A phenylalanine on a loop is the most distinctive residue of this site on an NADPH-dependent oxidoreductase from Paenibacillaceae. The site also includes methionines on helices and several charged side chains.

Target sequence: MKIVIIAGSNSKEATSTVLAKALEAQMNTLFVEVKLFNLYETQLPFYSPDDIFNRHAGVRELQRLLMEADGIILTTPEYHGGMSGVLKNALDHLGQMHFSGKPVLSVSSAGGAVGVSSLQQMQATIRNLHGINSPEWISIGGSQRTIYESEAAEGTIVLDYRAKEALSIFMELVKKVSGKEEVETS

Starting minibinder, 94 residues long: GEEGEEGEEDEEDNEELKRNVRRLMDKVEEIIDEILEDGGYDKEELEERFEEIIDEFQELVESFARRGRLRLARLLRYFKEYVQRLLRALRRRQ

Predicted complex (target, then binder):
């Protein structure tokens, strides 16, 4: 089982990146093969349909990881009621060949009251890519952000109970779809 | 599921798909690298190699469809269509 996390912020100390690292750490304790792709550290060129042969190394690595992934986690801050521009740009480099039939867990952090707008937008995009939206998402906002904004240096950030439940549901879905494709002979 | 036999056949088919996709997409990457190399390339040779890859994807689509694995066949069609777009782009490049 291979999981890819795309950390969808271009801010150095984004709460959504801290969440991505916490999710990675939790899955490592479960001996799941996980790779975190950090869009702050690997900046991608703007997508253009005219550049079909332009093979930026970061784009190639992202596409390779997603082709091999059994499940995908997307984290983003909420900007103007939507996902970050850098996350949307990363998704524009991807297609149905990377997402089709794969569970996707959406994760958002917001500054104020917990907003669902970015999560709904992400799920619409995932559906268009033929991904399978996980039944539960992770939404962190308001005072919860203080818990995650402190140190990530130890790699010991602990997910709260609700985030662990959402992750567990996602992992069960990945197990079900990655090993149980439909067998129809007629 | 508690019955592992159906799950094992699905898992074997998934592994076959992954192995073939990796193999064919590695060939695609080689062609793209050649297109981007300084010093030029043989356009007709690369077109033929894309055509072979498209044919191999089509054979896989048909194989999984015959097994009733319609979701896997659909995924393989997306890969075939991507390579078809690459071939069209190569034809227009010069």
């Amino acid at each position: 089982m291979k999981i890819v996390i795309i950390a969808g912020s271009n801010s150095k100390e984004a709460t959504s990146t801290v969440l991505a690292k916490a999710l990675e750490a939790q899955m490592n304790t479960l001996f799941v093969e996980v790779k975190l792709f950090n869009l702050y550290e690997t900046q991608l060129p703007f997508y253009s349909p005219d550049d079909i042969f332009n093979r930026h190394a970061g784009v190639r690595e992202l596409q390779r990881l997603l082709m091999e992934a059994d499940g995908i986690i997307l984290t983003t801050p909420e900007y103007h009621g939507g996902m970050s521009g850098v996350l949307k740009n990363a998704l524009d480099h991807l297609g149905q060949m990377h997402f089709s039939g794969k569970p996707v867990l959406s994760v958002s952090s917001a500054g104020g009251a917990v907003g669902v707008s970015s999560l709904q937008q992400m799920q619409a995009t995932i559906r268009n890519l033929h991904g399978i939206n996980s039944p539960e998402w992770i939404s962190i906002g308001g005072s919860q952000r203080t818990i995650y904004e402190s140190e990530a240096a130890e790699g010991t950030i602990v997910l709260d109970y609700r985030a662990k439940e959402a992750l567990s549901i996602f992992m069960e879905l990945v197990k079900k779809v990655s090993g149980k494709e439909e067998v129809e002979t007629s | 599921g508690e019955e592992g036999e159906e799950g094992e056949e699905d898992e074997e088919d998934n592994e076959e798909l992954k192995r073939n996709v990796r193999r064919l997409m590695d060939k695609v990457e080689e062609i793209i690298d050649e297109i981007l190399e300084d010093g030029g390339y043989d356009k007709e040779e690369l077109e033929e190699r894309f055509e072979e890859i498209i044919d191999e994807f089509q054979e896989l689509v048909e194989s999984f469809a015959r097994r009733g694995r319609l979701r896997l066949a659909r995924l393989l069609r997306y890969f075939k269509e991507y390579v078809q777009r690459l071939l069209r782009a190569l034809r227009r490049r010069q």

Every effect described rests on a model's assessment of a predicted interface, so structures and outcomes alike are computed, not measured. Each candidate mutates the parent sequence, meaning the best binder so far, and is compared with it.

Problem: Binder Phe79, on helix 3, lies against target Met67 and Met97. What follows from mutating phenylalanine 79 to glutamine?

Solution: The mutation is expected to reduce affinity and is dropped. Gln79 touches only target Met97, and binder Asn14 loses its hydrogen bond to the backbone of target Ser178. A polar amide probably suits the greasy methionines poorly.

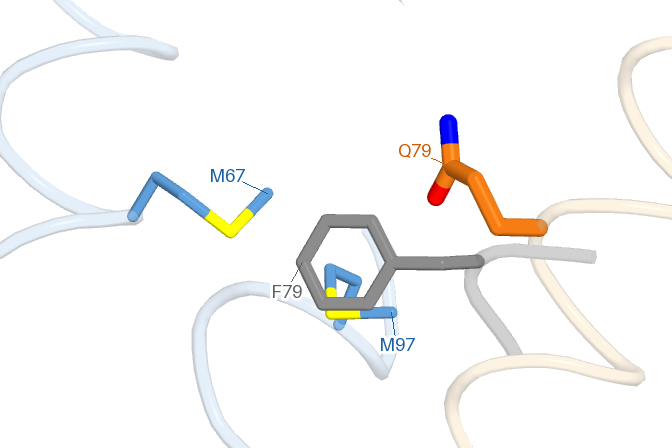
Phenylalanine 79 to glutamine, with the old side chain gray, the new one orange, and target Met67 and Met97 blue. Each close-up shows one of several predicted models, with close polar atoms joined by dashes; the text goes by what most predictions agree on, which may be fewer bonds.

Problem: Against the same two methionines, how does phenylalanine 79 to isoleucine fare?

Solution: Predicted affinity is about the same, and the parent sequence stays. Ile79 reaches both methionines, suggesting that hydrophobic character matters more here than an aromatic ring.

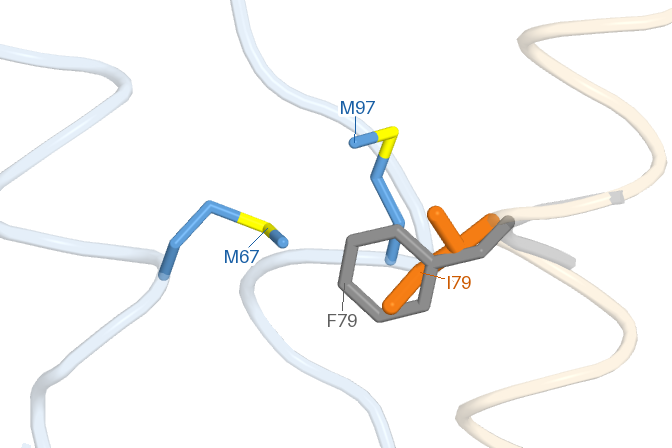
Phenylalanine 79 to isoleucine, beside target Met67 and Met97.

Problem: Binder Leu90 and Arg93 only graze target Phe53, the loop phenylalanine. What happens with leucine 90 to lysine plus arginine 93 to methionine?

Solution: This candidate is expected to reduce affinity greatly and is discarded. Met93 settles against target Phe53 while Lys90 remains marginal, so the contacts do not explain the loss.

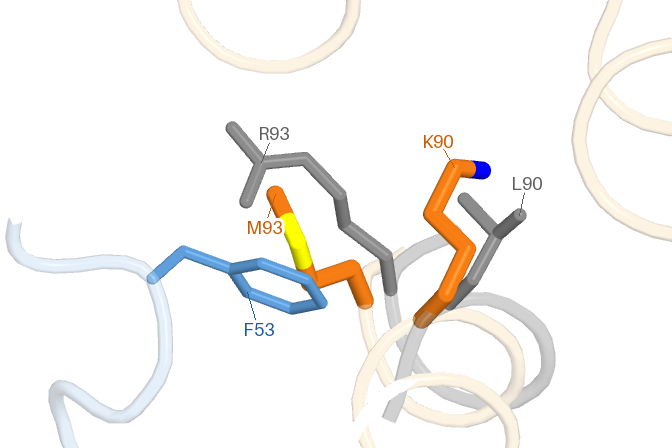
Leucine 90 to lysine and arginine 93 to methionine, near target Phe53.

Problem: Binder Ile35, on helix 1, rests on target Phe53, which binder Leu90 brushes. What comes of isoleucine 35 to lysine with leucine 90 to alanine?

Solution: A large reduction in affinity is expected, and neither mutation is kept. Lys35 still meets the ring, but the binder shifts, losing its hydrogen bond to target Ser178 and salt bridges to target Glu68 and Asp70. Charge beside the ring may be unfavorable. Alternatively, Leu90 may support the binder's fold, since both candidates replacing it suffer.

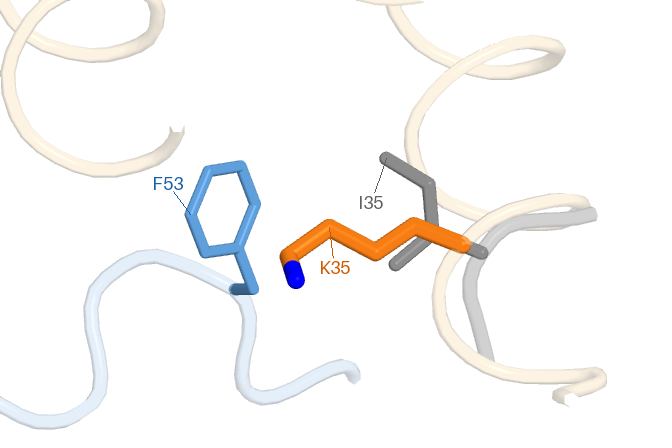
Isoleucine 35 to lysine, beside target Phe53.

Problem: Binder Leu36 contacts target Phe53 and Arg55, while binder Arg93 hardly reaches the ring. What do leucine 36 to alanine and arginine 93 to phenylalanine do?

Solution: Affinity is expected to hold steady, so the parent sequence remains. Ala36 touches only target Arg55, Phe93 meets target Phe53, and binder Glu29 gains a salt bridge to target Arg64. The new contacts may offset the lost one.

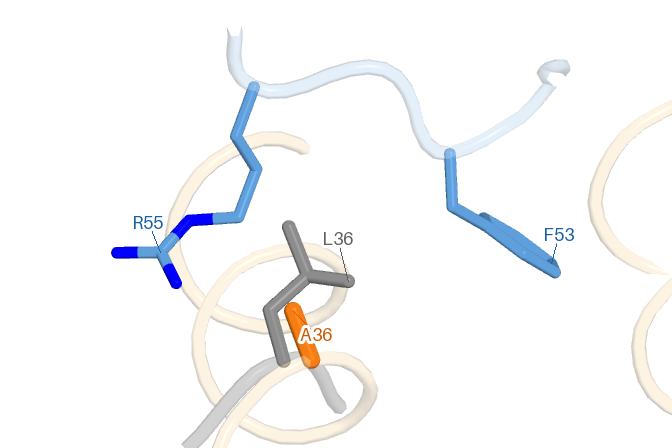
Leucine 36 to alanine, with target Phe53 and Arg55.

Problem: Binder Val21, on helix 1, has no lasting contact with the target. What is the effect of valine 21 to serine?

Solution: It is expected to enhance affinity, and this candidate becomes the parent sequence. Ser21 makes no lasting contact either, but binder Met25 now reaches target Met97 as well as Met67. The benefit may be indirect, through a small adjustment in helix packing.

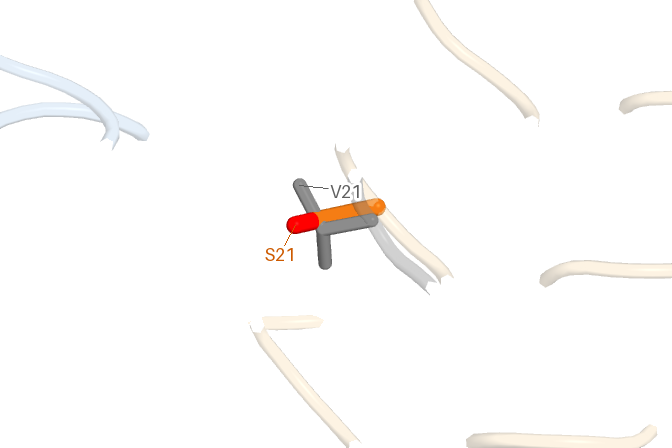
Valine 21 to serine, with no target residue near enough to show.

Problem: Binder Glu11 lies against target Lys180, and binder Arg22 forms a salt bridge with target Glu68 near the like charge of target Lys2. How do glutamate 11 to aspartate and arginine 22 to lysine fare?

Solution: Together they are expected to reduce affinity, and both are dropped. Asp11 merely skims target Gly179, and Lys22 has no stable partner. Both mutations preserve charge, but the shorter side chains may lack the necessary reach.

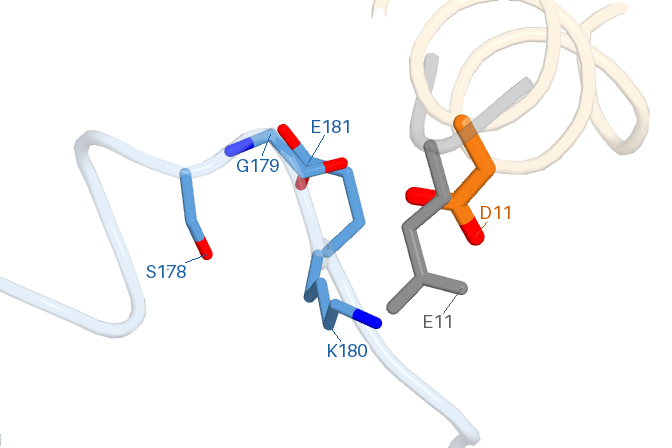
Glutamate 11 to aspartate, near target Ser178 through Glu181.

Problem: Binder Asp10 has no consistent target contact, while binder Leu36 touches target Phe53 and Arg55. What results from aspartate 10 to arginine with leucine 36 to methionine?

Solution: The pair is expected to enhance affinity, and both enter the parent sequence. Arg10 lies along target Gly179, Lys180 and Glu182, and Met36 keeps the leucine's partners. Binder Ala89 gains target Ile52, while binder Glu29 and Ile32 let go of target Arg55. A long, positive side chain plausibly suits the target's glutamate-rich tail, though neither mutation is tested alone.

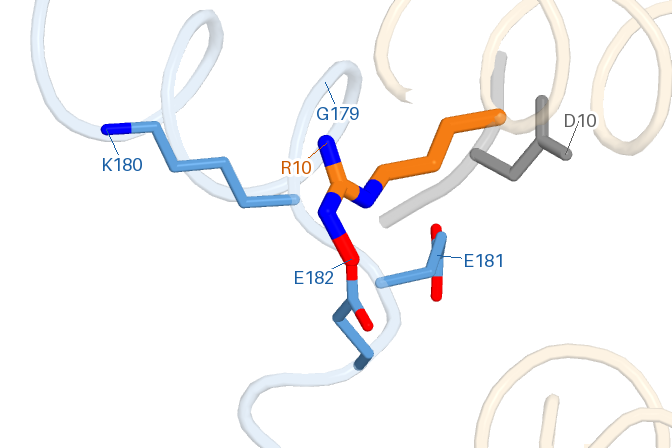
Aspartate 10 to arginine, beside target Gly179 through Glu182.

Problem: Binder Glu37, in a loop, scarcely contacts target Arg55. What does glutamate 37 to aspartate change?

Solution: Little change in affinity is expected, and the mutation is not adopted. Asp37 does form a salt bridge with target Arg55, but competition from water may leave it with little net value.

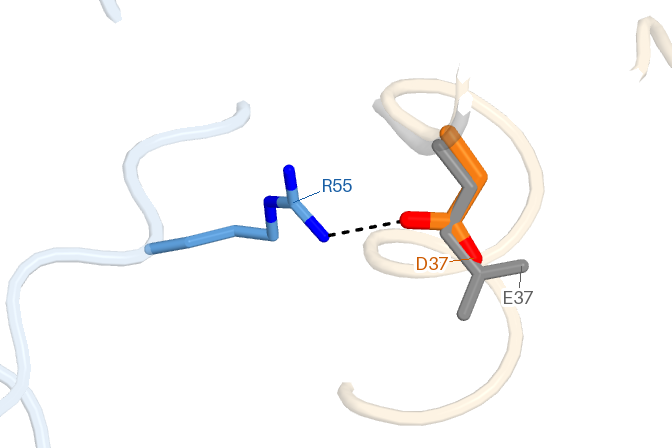
Glutamate 37 to aspartate, beside target Arg55.

Problem: Binder Asn14 hydrogen-bonds to the backbone of target Ser178, and binder Leu75 touches target Met97. What about asparagine 14 to histidine with leucine 75 to asparagine?

Solution: Predicted affinity stays level, and the parent sequence stands. His14 keeps the hydrogen bond and also leans on target Ser178, while Asn75 only brushes target Met97 and Ser100. A gain and a loss may cancel, or both positions may be tolerant.

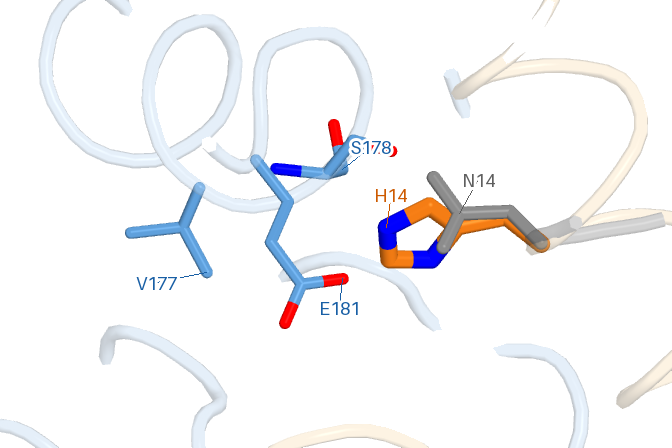
Asparagine 14 to histidine, with target Val177, Ser178 and Glu181.

Problem: Binder Phe79 still sits against target Met67 and Met97. How does phenylalanine 79 to methionine compare?

Solution: It is expected to leave affinity much as it is, so Phe79 stays. Met79 touches both methionines, although binder Tyr78 loses its packing against target His130. Alongside the isoleucine and glutamine candidates, this suggests that position 79 needs a sizeable nonpolar side chain but accepts several shapes.

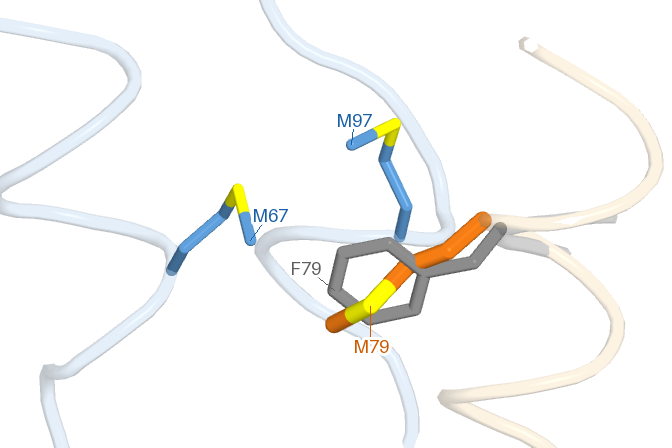
Phenylalanine 79 to methionine, beside target Met67 and Met97.

Problem: Binder Ile32 rests against target Phe53. What follows from isoleucine 32 to valine?

Solution: No appreciable change in affinity is predicted, and Ile32 is retained. Val32 still reaches the ring, so isoleucine's extra carbon appears dispensable.

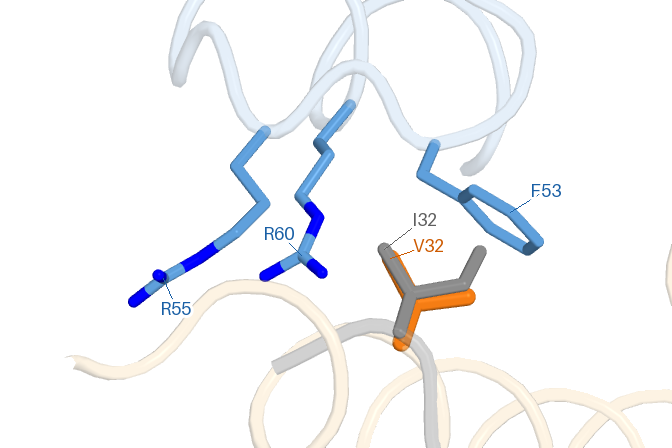
Isoleucine 32 to valine, with target Phe53, Arg55 and Arg60.

Problem: Binder Ile32 touches target Phe53, and binder Leu86 touches target Ile52 and Phe53. What happens with isoleucine 32 to methionine plus leucine 86 to glutamine?

Solution: The combination is expected to reduce affinity and is set aside. Met32 keeps its contact, but Gln86 retains only target Ile52. Thinner hydrophobic cover around the ring is a plausible cause, though either mutation could contribute.

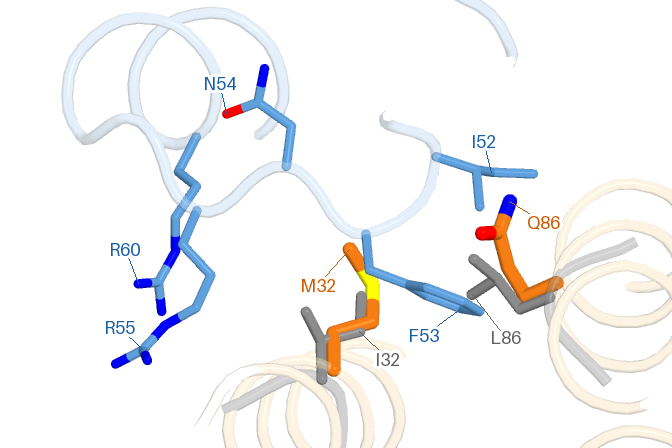
Isoleucine 32 to methionine and leucine 86 to glutamine, around target Ile52 and Phe53.

Problem: Binder Glu29 lies against target Arg60. Binder Tyr78 contacts target Gln96, Met97 and Ser100, and both touches and hydrogen-bonds to target His130. What comes of glutamate 29 to tyrosine with tyrosine 78 to proline?

Solution: Expected affinity is roughly unchanged, and neither mutation is carried forward. The binder repositions, with Tyr29 against target Arg60 and Arg64 and hydrogen-bonded to target Gln63. Pro78 keeps only target Gln96 and Met97. Proline usually strains a helix, so the new tyrosine may be compensating.

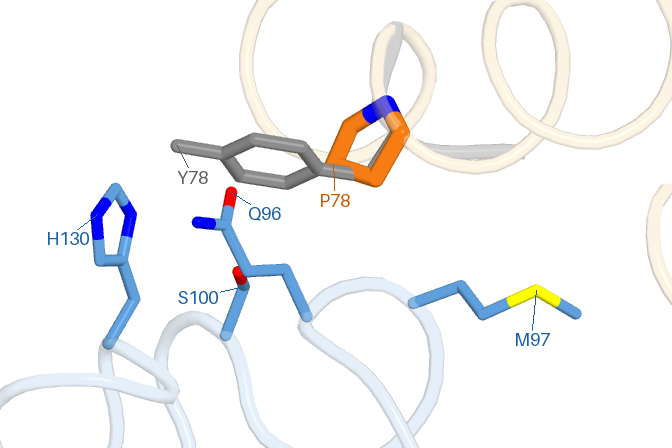
Tyrosine 78 to proline, with target Gln96, Met97, Ser100 and His130.

Problem: Binder Arg10 runs along target Gly179, Lys180 and Glu182, and binder Arg69 forms a salt bridge with target Glu181. What do arginine 10 to isoleucine and arginine 69 to asparagine do?

Solution: Affinity is expected to remain similar, leaving the parent sequence in place. Ile10 touches target Ser178 and Gly179, while Asn69 disengages. Binder Glu11 meets target Lys180, and binder Arg71 hydrogen-bonds to the backbone of target Val177. The tail seems to accept alternative contacts, making neither replaced arginine essential.

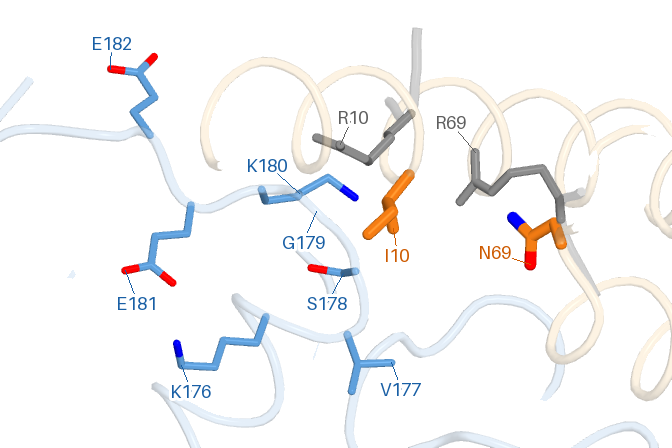
Arginine 10 to isoleucine and arginine 69 to asparagine, near target Lys176 through Glu182.

Problem: Binder Tyr78 sits among target Gln96, Met97, Ser100 and His130, hydrogen-bonding to the histidine. What is the effect of tyrosine 78 to phenylalanine?

Solution: The prediction is for comparable affinity, and Tyr78 stays. Phe78 keeps the same neighbors without the hydrogen bond, implying that the hydroxyl adds little.

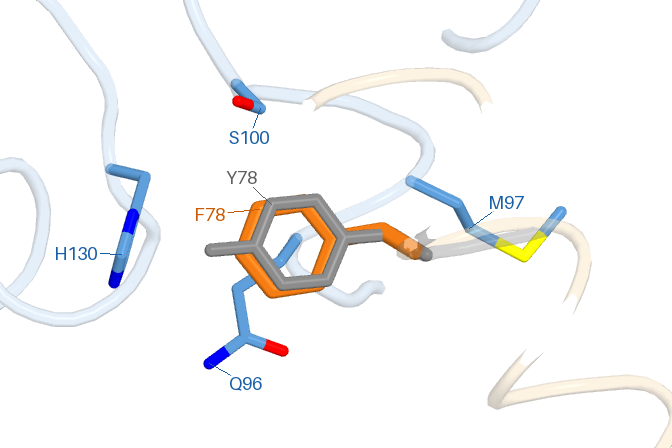
Tyrosine 78 to phenylalanine, with target Gln96, Met97, Ser100 and His130.

The best design overall carries valine 21 to serine, aspartate 10 to arginine and leucine 36 to methionine. Together these are expected to enhance affinity greatly over the starting binder, and the interface is predicted with confidence.

Final sequence: GEEGEEGEEREEDNEELKRNSRRLMDKVEEIIDEIMEDGGYDKEELEERFEEIIDEFQELVESFARRGRLRLARLLRYFKEYVQRLLRALRRRQ

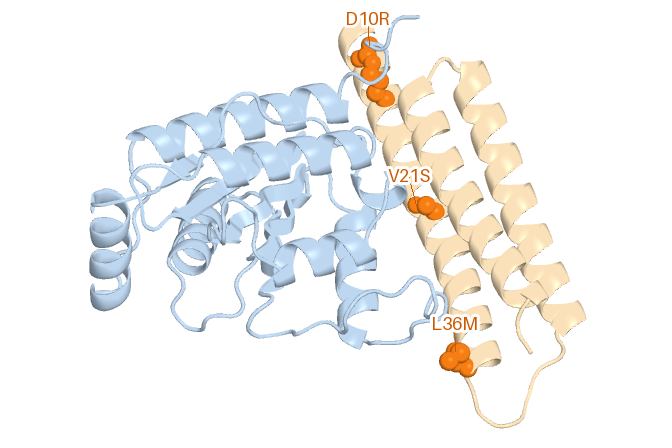
The final complex, with the target pale blue, the binder pale orange and side chains that differ from the start as orange spheres.

The predictions favor hydrophobic cover over two patches. Binder positions 32, 35, 36, 86 and 89 surround target Phe53, with valine sufficient at 32. Binder positions 25, 75, 78, 79 and 82 cover the patch formed by target Met67 and Met97, where phenylalanine, isoleucine or methionine serves at 79 and no hydroxyl is needed at 78. Away from direct contact, serine is preferred to valine at binder position 21.

Around these patches, the favored design pairs binder Lys18 and Arg22 with target Asp70 and Glu68, and binder Asp33 with target Arg55 and Arg60. It meets the target's tail with a hydrogen-bonding side chain at 14 and arginine, or possibly isoleucine, at 10. The predictions argue against glutamine at 79. Less certainly, because these mutations come in pairs, they also argue against polar side chains at 35 and 86, shorter ones at 11 and 22, and replacing binder Leu90.